Student: The target is a DUF4864 domain-containing protein from Rhodobacterales.

Target sequence: MRTTLLAAAVALGLAGPAPAQGVDTQIRDVIGGQIEALRADDFAKAFTFASPQIQGLFGTAERFGDMVRQGYPMVWRPSDIRFGGLTERGGASYQSVLITDQAGEVHLLEYEMVMTSDGWEINGVRFLRPGAFGA

Starting minibinder: RKFLRVRVRFKLDDEPIDITLFLNVDEDTKKVSVFAFFRAPNYLFYFLPGTVTLDDDGDYVDVEVTFEDLDDDDKTYTVKVKVKLKR

The two are predicted to dock like this:
């Protein structure tokens, strides 16, 4: 096992509805799944997308939800979400996300993604400068 | 275990910077976990997630976080905060 835990995507080539198989699609599904849980005020479900480090720090879904509403209200109540580039650095994967809030203001975010035994999980979110989208 | 929310405000080149720290302090093991975010209109910094250590007396946590200017890899800033755990 390498120091970076990357899940290998396996494409089976079967007909029918295909789940996302690539790393970038898996990461987008995780981020999108958490945002959908946040839209529904399902903080228990939203908390399950967070890495063990984040879960251990906040301890409860309620504390995690409070942090999201305080620091990332555009993630709690987005009007539009667009995924940008996916980069790797320092052993982690970073997904840029452009979020439009309910007031129409655009926020550029970067999700730090880590691979765990349970799959890709969210280890942090930071704001990026305008014009960094896609980096 | 204690969970704390700390706000730190200062100016960097006349721009107000507002950092929020969340601390999880394990008083038995003396380990501290930190999560940080900040609000600035046009400055975005990369916070390195980290764990800091309870001081020897157990009354304070010394928090040191480093953040990096995304447009200039050579510019780094360190924020040092002493947080009182009792009262």
């Amino acid at each position: 096992m390498r120091t970076t835990l990357l899940a290998a995507a396996v494409a089976l080539g079967l007909a029918g509805p295909a789940p996302a198989q690539g790393v970038d699609t898996q990461i987008r599904d995780v981020i999108g799944g958490q945002i959908e849980a946040l839209r529904a005020d399902d903080f228990a479900k939203a908390f399950t997308f967070a890495s063990p480090q984040i879960q251990g720090l906040f301890g409860t879904a309620e504390r995690f939800g409070d942090m999201v509403r305080q620091g990332y209200p555009m993630v709690w109540r987005p009007s539009d979400i667009r995924f940008g580039g996916l980069t790797e650095r320092g052993g982690a994967s970073y997904q840029s996300v452009l979020i439009t809030d309910q007031a129409g203001e655009v926020h550029l975010l970067e999700y730090e993604m880590v691979m765990t035994s349970d799959g890709w999980e969210i280890n942090g979110v930071r704001f990026l400068r305008p014009g960094a989208f896609g980096a | 275990r204690k969970f704390l929310r700390v706000r730190v405000r200062f100016k960097l080149d006349d721009e107000p910077i507002d950092i929020t720290l969340f601390l999880n302090v394990d008083e038995d093991t003396k380990k501290v976990s930190v999560f940080a975010f900040f609000r600035a209109p046009n400055y975005l910094f990369y916070f390195l997630p980290g764990t800091v250590t309870l001081d020897d007396d157990g009354d304070y946590v010394d928090v040191e976080v480093t953040f990096e200017d995304l447009d200039d890899d050579d510019k780094t800033y360190t924020v040092k905060v002493k947080v009182k755990l009792k009262r």

Tutor: All structures and outcomes here are computed predictions, untested by experiment.

Student: Gain, loss or no change from the binder swap L70→A?

Tutor: A large predicted loss. This loop leucine has no steady target contact, yet with alanine the binder cannot be placed confidently. The contacts don't explain why.

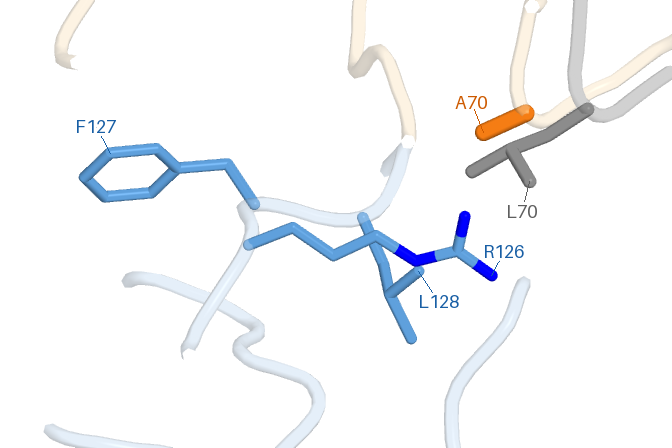
L70→A overlaid on the earlier pose near target R126, F127 and L128, with the old side chain gray, the new orange and target residues blue. These views use one predicted model apiece and draw its polar contacts as dashes; the text follows the consensus of the predictions, so the two can differ.

Student: Should F3→W/L44→F/L70→F go into affinity maturation?

Tutor: No; predicted binding falls sharply. In the starting design, F3 on strand 1 rests against target F58 and R63, and loop residue L44 against target L128 and R129. The variant has no reliable pose. Larger rings may fit poorly, but no single swap can be blamed.

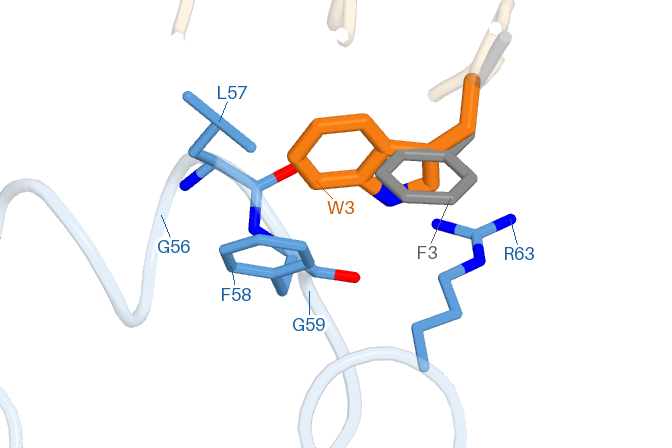
F3→W overlaid on the earlier pose near target F58 and R63.

Student: Should I prioritize F35→L/L44→T/Y46→K?

Tutor: No; expected binding is far worse, and placement becomes uncertain. F35 on strand 3 covers target I54, L57, F58 and M67, while loop residue Y46 hydrogen-bonds to target Y94. Leucine may cover that hydrophobic patch less fully, though the loop swaps could also contribute.

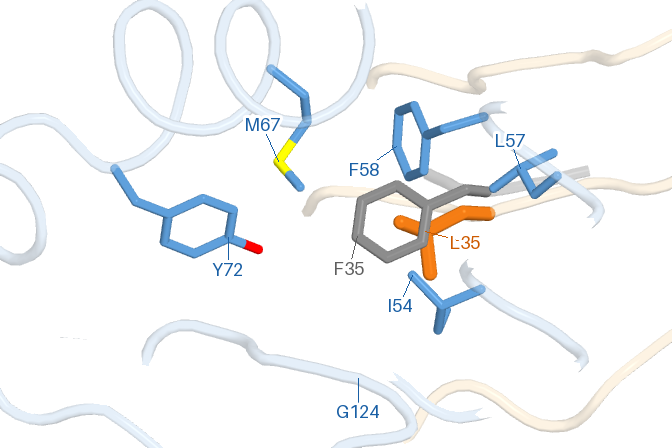
F35→L beside target I54, L57, F58 and M67.

Student: Up, down or flat after S33→V?

Tutor: Far down, in the prediction. S33 on strand 3 touches target L57. Valine looks a reasonable partner for leucine, so that contact doesn't explain why no convincing pose emerges.

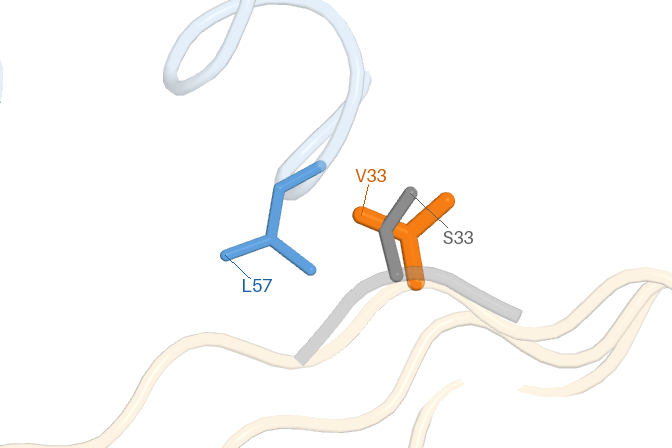
S33→V beside target L57.

Student: In which direction does F22→W/F37→V/L48→N push binding?

Tutor: Upward, as modelled, making this the incumbent, the design that subsequent steps build on. On strand 2, W22 keeps phenylalanine's contacts with target F58 and M67 and also reaches Q70. On strand 3, the smaller V37 still meets target G71 and Y72. Loop position 48 has no steady contact either way. The broader indole ring may help, but its effect isn't isolated.

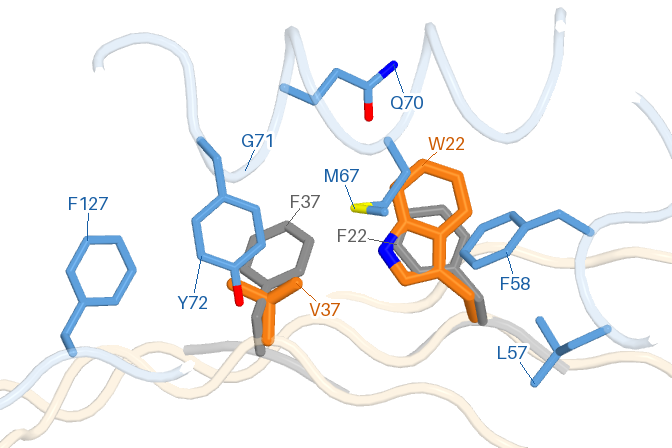
F22→W/F37→V with target F58, M67, Q70, G71 and Y72.

Student: Give me a call on R5→L/F35→L/N42→E: keep, cut or indifferent?

Tutor: Cut; computed binding worsens greatly, with no dependable pose. Leucine cannot make the hydrogen bond from R5, on strand 1, to target Q70, and F35 again loses its ring. Glutamate might suit target R129, which loop residue N42 touches, but it doesn't rescue this combination.

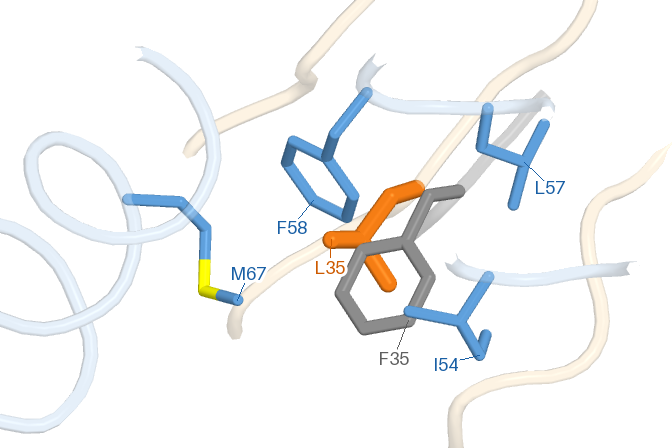
F35→L facing target I54, L57, F58 and M67.

Student: Gain, loss or no change from F3→N/R39→N/N42→L?

Tutor: A large predicted loss, leaving the pose unresolved. In the incumbent, F3 touches target L57, F58 and R63, R39 on strand 3 touches target F127, and N42 touches target R129. Small, polar asparagine probably replaces the packing of F3 or R39 poorly.

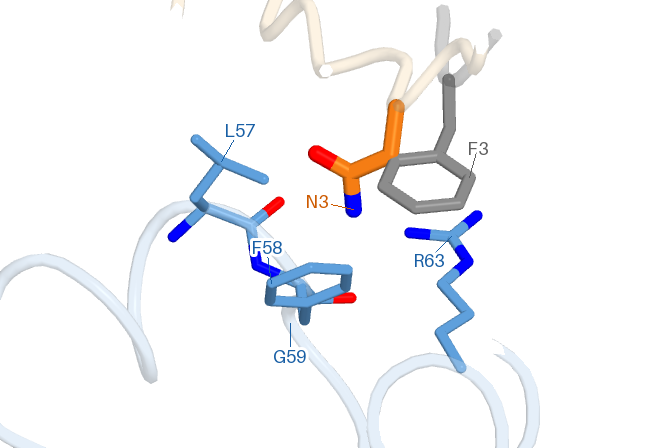
F3→N overlaid on the earlier pose near target L57, F58 and R63.

Student: Should F38→A/R39→M/Y43→S go into affinity maturation?

Tutor: Optional; predicted binding is about the same, so the incumbent stays. Binder position 38 grazes target F127 either way, and M39 lies against that ring as arginine does, suggesting the charge is dispensable. Loop residue S43 now brushes target R129, while binder V37 and L44 pick up target F127 and R129 respectively, without net benefit.

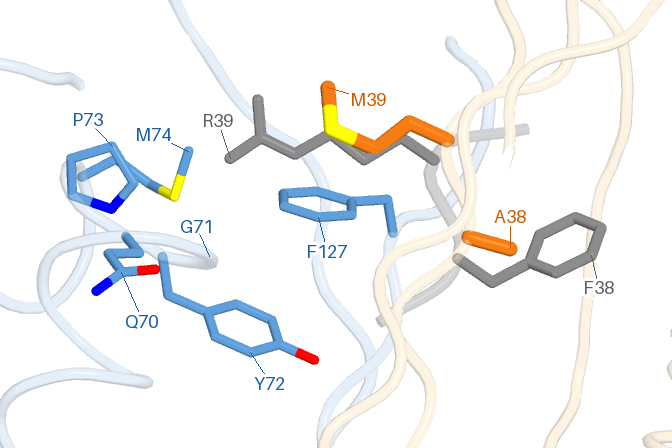
F38→A/R39→M near target Y72, M74 and F127.

Student: Should I prioritize S33→R/F35→D/N42→S?

Tutor: No; expected binding drops steeply, without a trustworthy pose. Binder S33 and F35 both touch target L57, within a hydrophobic patch. Burying charges there is probably costly, though changing N42 beside target R129 may also matter.

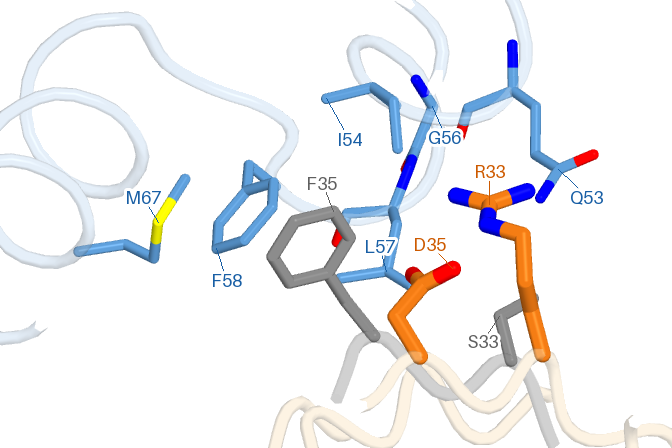
S33→R/F35→D overlaid on the earlier pose near target I54, L57, F58 and M67.

Student: Up, down or flat after P49→L?

Tutor: Up, by prediction, and this becomes the incumbent. Proline on strand 4 makes no steady target contact, whereas leucine reaches target Q53. This lone swap earns the credit, perhaps through added packing or because leucine suits a strand better.

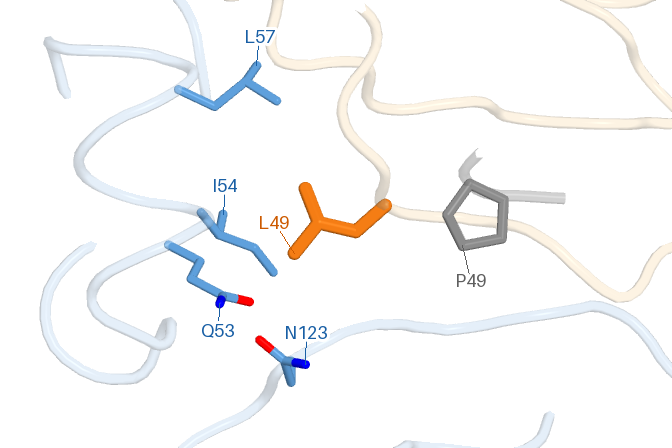
P49→L near target Q53 and I54, with the old binder overlaid on the new pose.

Student: In which direction does S33→L/L44→S/Y46→K push binding?

Tutor: Upward, as computed, so all three swaps carry forward. L33 retains the contact with target L57. Where L44 only skims target F127 and L128, S44 hydrogen-bonds to the F127 backbone, and binder N42 gains a hydrogen bond to target R129. These may outweigh K46's lighter touch on target R126 and binder N24's lost bond to the target G56 backbone. Y46→K also appears in an earlier losing step, so a group's result is no verdict on each member.

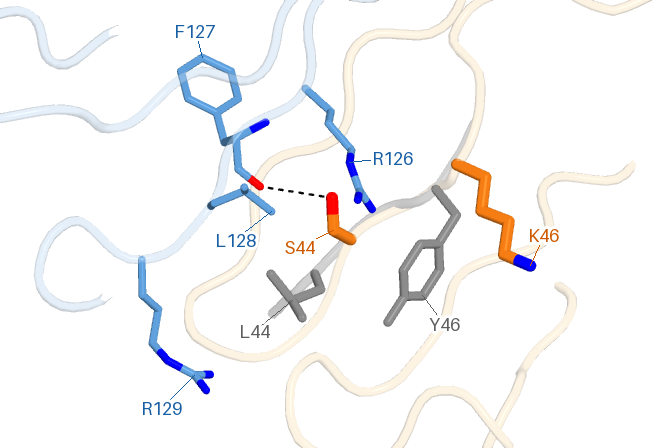
L44→S/Y46→K along target R126, F127, L128 and R129.

Student: Keep, cut or indifferent on L70→A/D71→E/R87→Q?

Tutor: Cut; modelled binding is far worse. In the binder's loops, A70 touches target R129 as L70 now does, E71 preserves the salt bridge to it, and position 87 still lacks steady contact. S44, however, loses its bond to the target F127 backbone, which suggests an indirect cost.

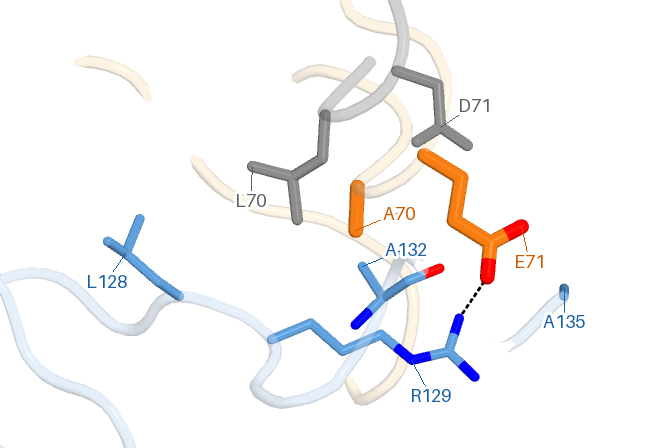
L70→A/D71→E near target L128 and R129.

Student: Gain, loss or no change from L70→A alone on this incumbent?

Tutor: A predicted loss. Alanine gives up leucine's contact with target R129. Binder F45 stops packing against target R126, and N48 loses a hydrogen bond to target Y72. New packing against target L57 and V125 apparently doesn't compensate. L70 may help hold the binding loops in place.

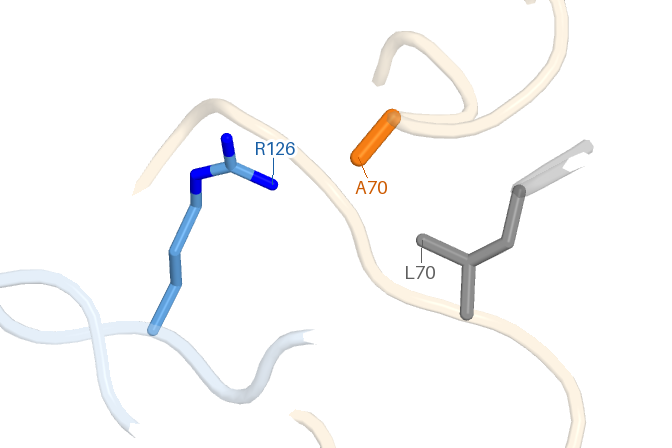
L70→A near target R126, with the old binder overlaid on the new pose.

Student: Should F3→V/W22→Y/V37→L go into affinity maturation?

Tutor: No; it is expected to undermine binding severely, and no clear pose remains. Binder F3 and W22 both contact target F58, so shrinking them together may uncover it. Leucine might also fit target G71 and Y72 differently, although size alone is an unlikely cause, since the original F37 fits there.

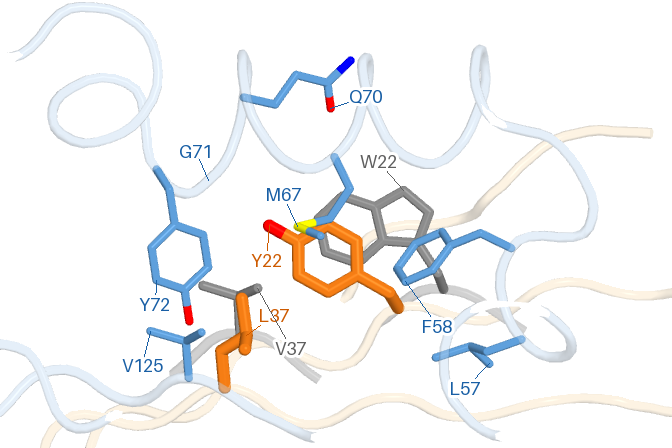
W22→Y/V37→L with target F58, M67, G71 and Y72.

Student: Should I prioritize R5→N/F35→H/V37→P?

Tutor: No; predicted binding falls a long way. N5 no longer holds target Q70. H35 keeps target M67 and hydrogen-bonds to Y72, but abandons I54, L57 and F58. P37 retains valine's contacts and adds target M67, yet proline may distort the strand. Binder S44 and N48 also lose their hydrogen bonds, and gains elsewhere seem insufficient.

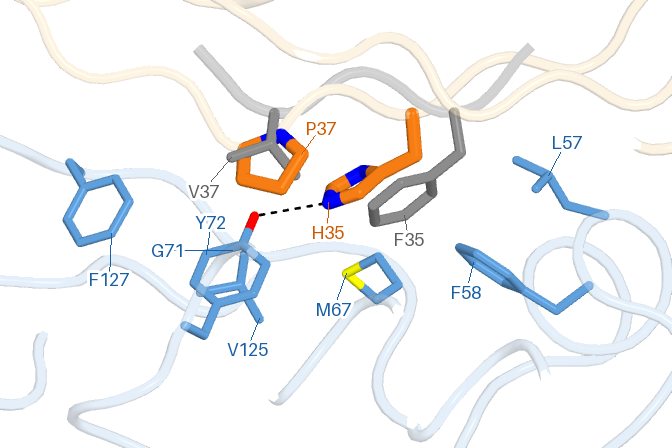
F35→H/V37→P with target L57, F58, M67, G71 and Y72.

Student: Up, down or flat after F45→L?

Tutor: Roughly flat in the prediction, so the incumbent keeps F45. This loop position stops packing against target R126 but still hydrogen-bonds to it through the binder backbone, which needs no ring. New hydrogen bonds to target G56, H107 and R129 may offset the lost packing.

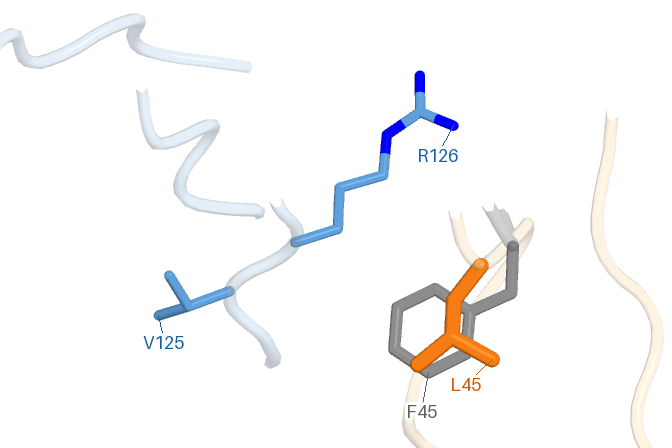
F45→L beside target V125 and R126.

Student: In which direction does W22→L/N24→V/F47→R push binding?

Tutor: Steeply downward, as modelled, with placement in doubt. Leucine offers target F58 and M67 less surface than W22 does. Valine's side chain cannot reproduce the hydrogen bond from N24, on strand 2, to the target L57 backbone. Loop residue F47 only grazes target Y94 and E112, but its swap could contribute too.

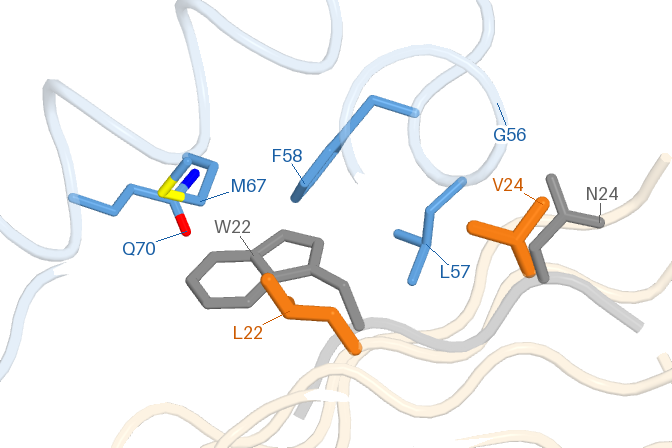
W22→L/N24→V overlaid on the earlier pose near target L57, F58 and M67.

Student: Which design comes out best overall?

Tutor: The incumbent carrying F22→W/S33→L/F37→V/L44→S/Y46→K/L48→N/P49→L. It is predicted to bind far better than the start, with a confidently modelled interface.

Its sequence: RKFLRVRVRFKLDDEPIDITLWLNVDEDTKKVLVFAVFRAPNYSFKFNLGTVTLDDDGDYVDVEVTFEDLDDDDKTYTVKVKVKLKR

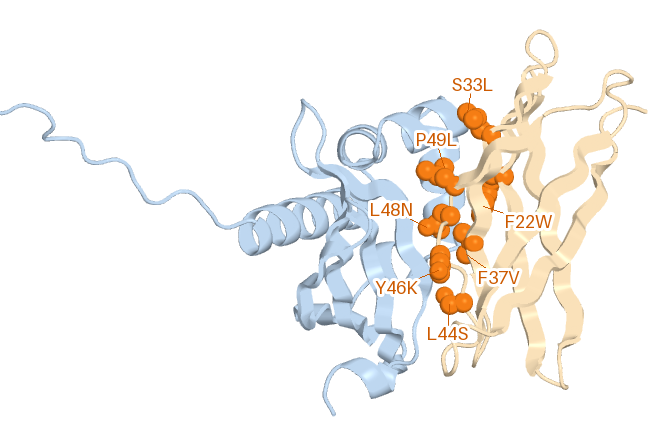
The final complex, with the target pale blue, the binder pale orange and side chains that differ from the start as orange spheres.

Student: What does this target want from a binder?

Tutor: The predictions favor a hydrophobic sheet against the target's helices. Aromatic F3, W22 and F35 gather around target F58, with the latter two also covering M67. Aliphatic L33, V37 and L49 meet target L57, G71 and I54 respectively in the final pose. Hydrogen bonds run from binder R5 to target Q70, and from N24 to the target L57 backbone.

Elsewhere they favor mostly polar partners: binder S44 for the target F127 backbone, N48 for target Y72 and the V125 backbone, and N42 for target R129. Acidic binder residues E68 and D71 pair with target R126 and R129, and L70 adds packing against R129. Binder positions 39 and 45 seem more tolerant.

They disfavor trimming binder L70 to alanine and, at least in the starting design, valine at 33. They also argue against replacing F3 or F35, shrinking W22, or putting charges against the hydrophobic patch, although those warnings rest on combined swaps.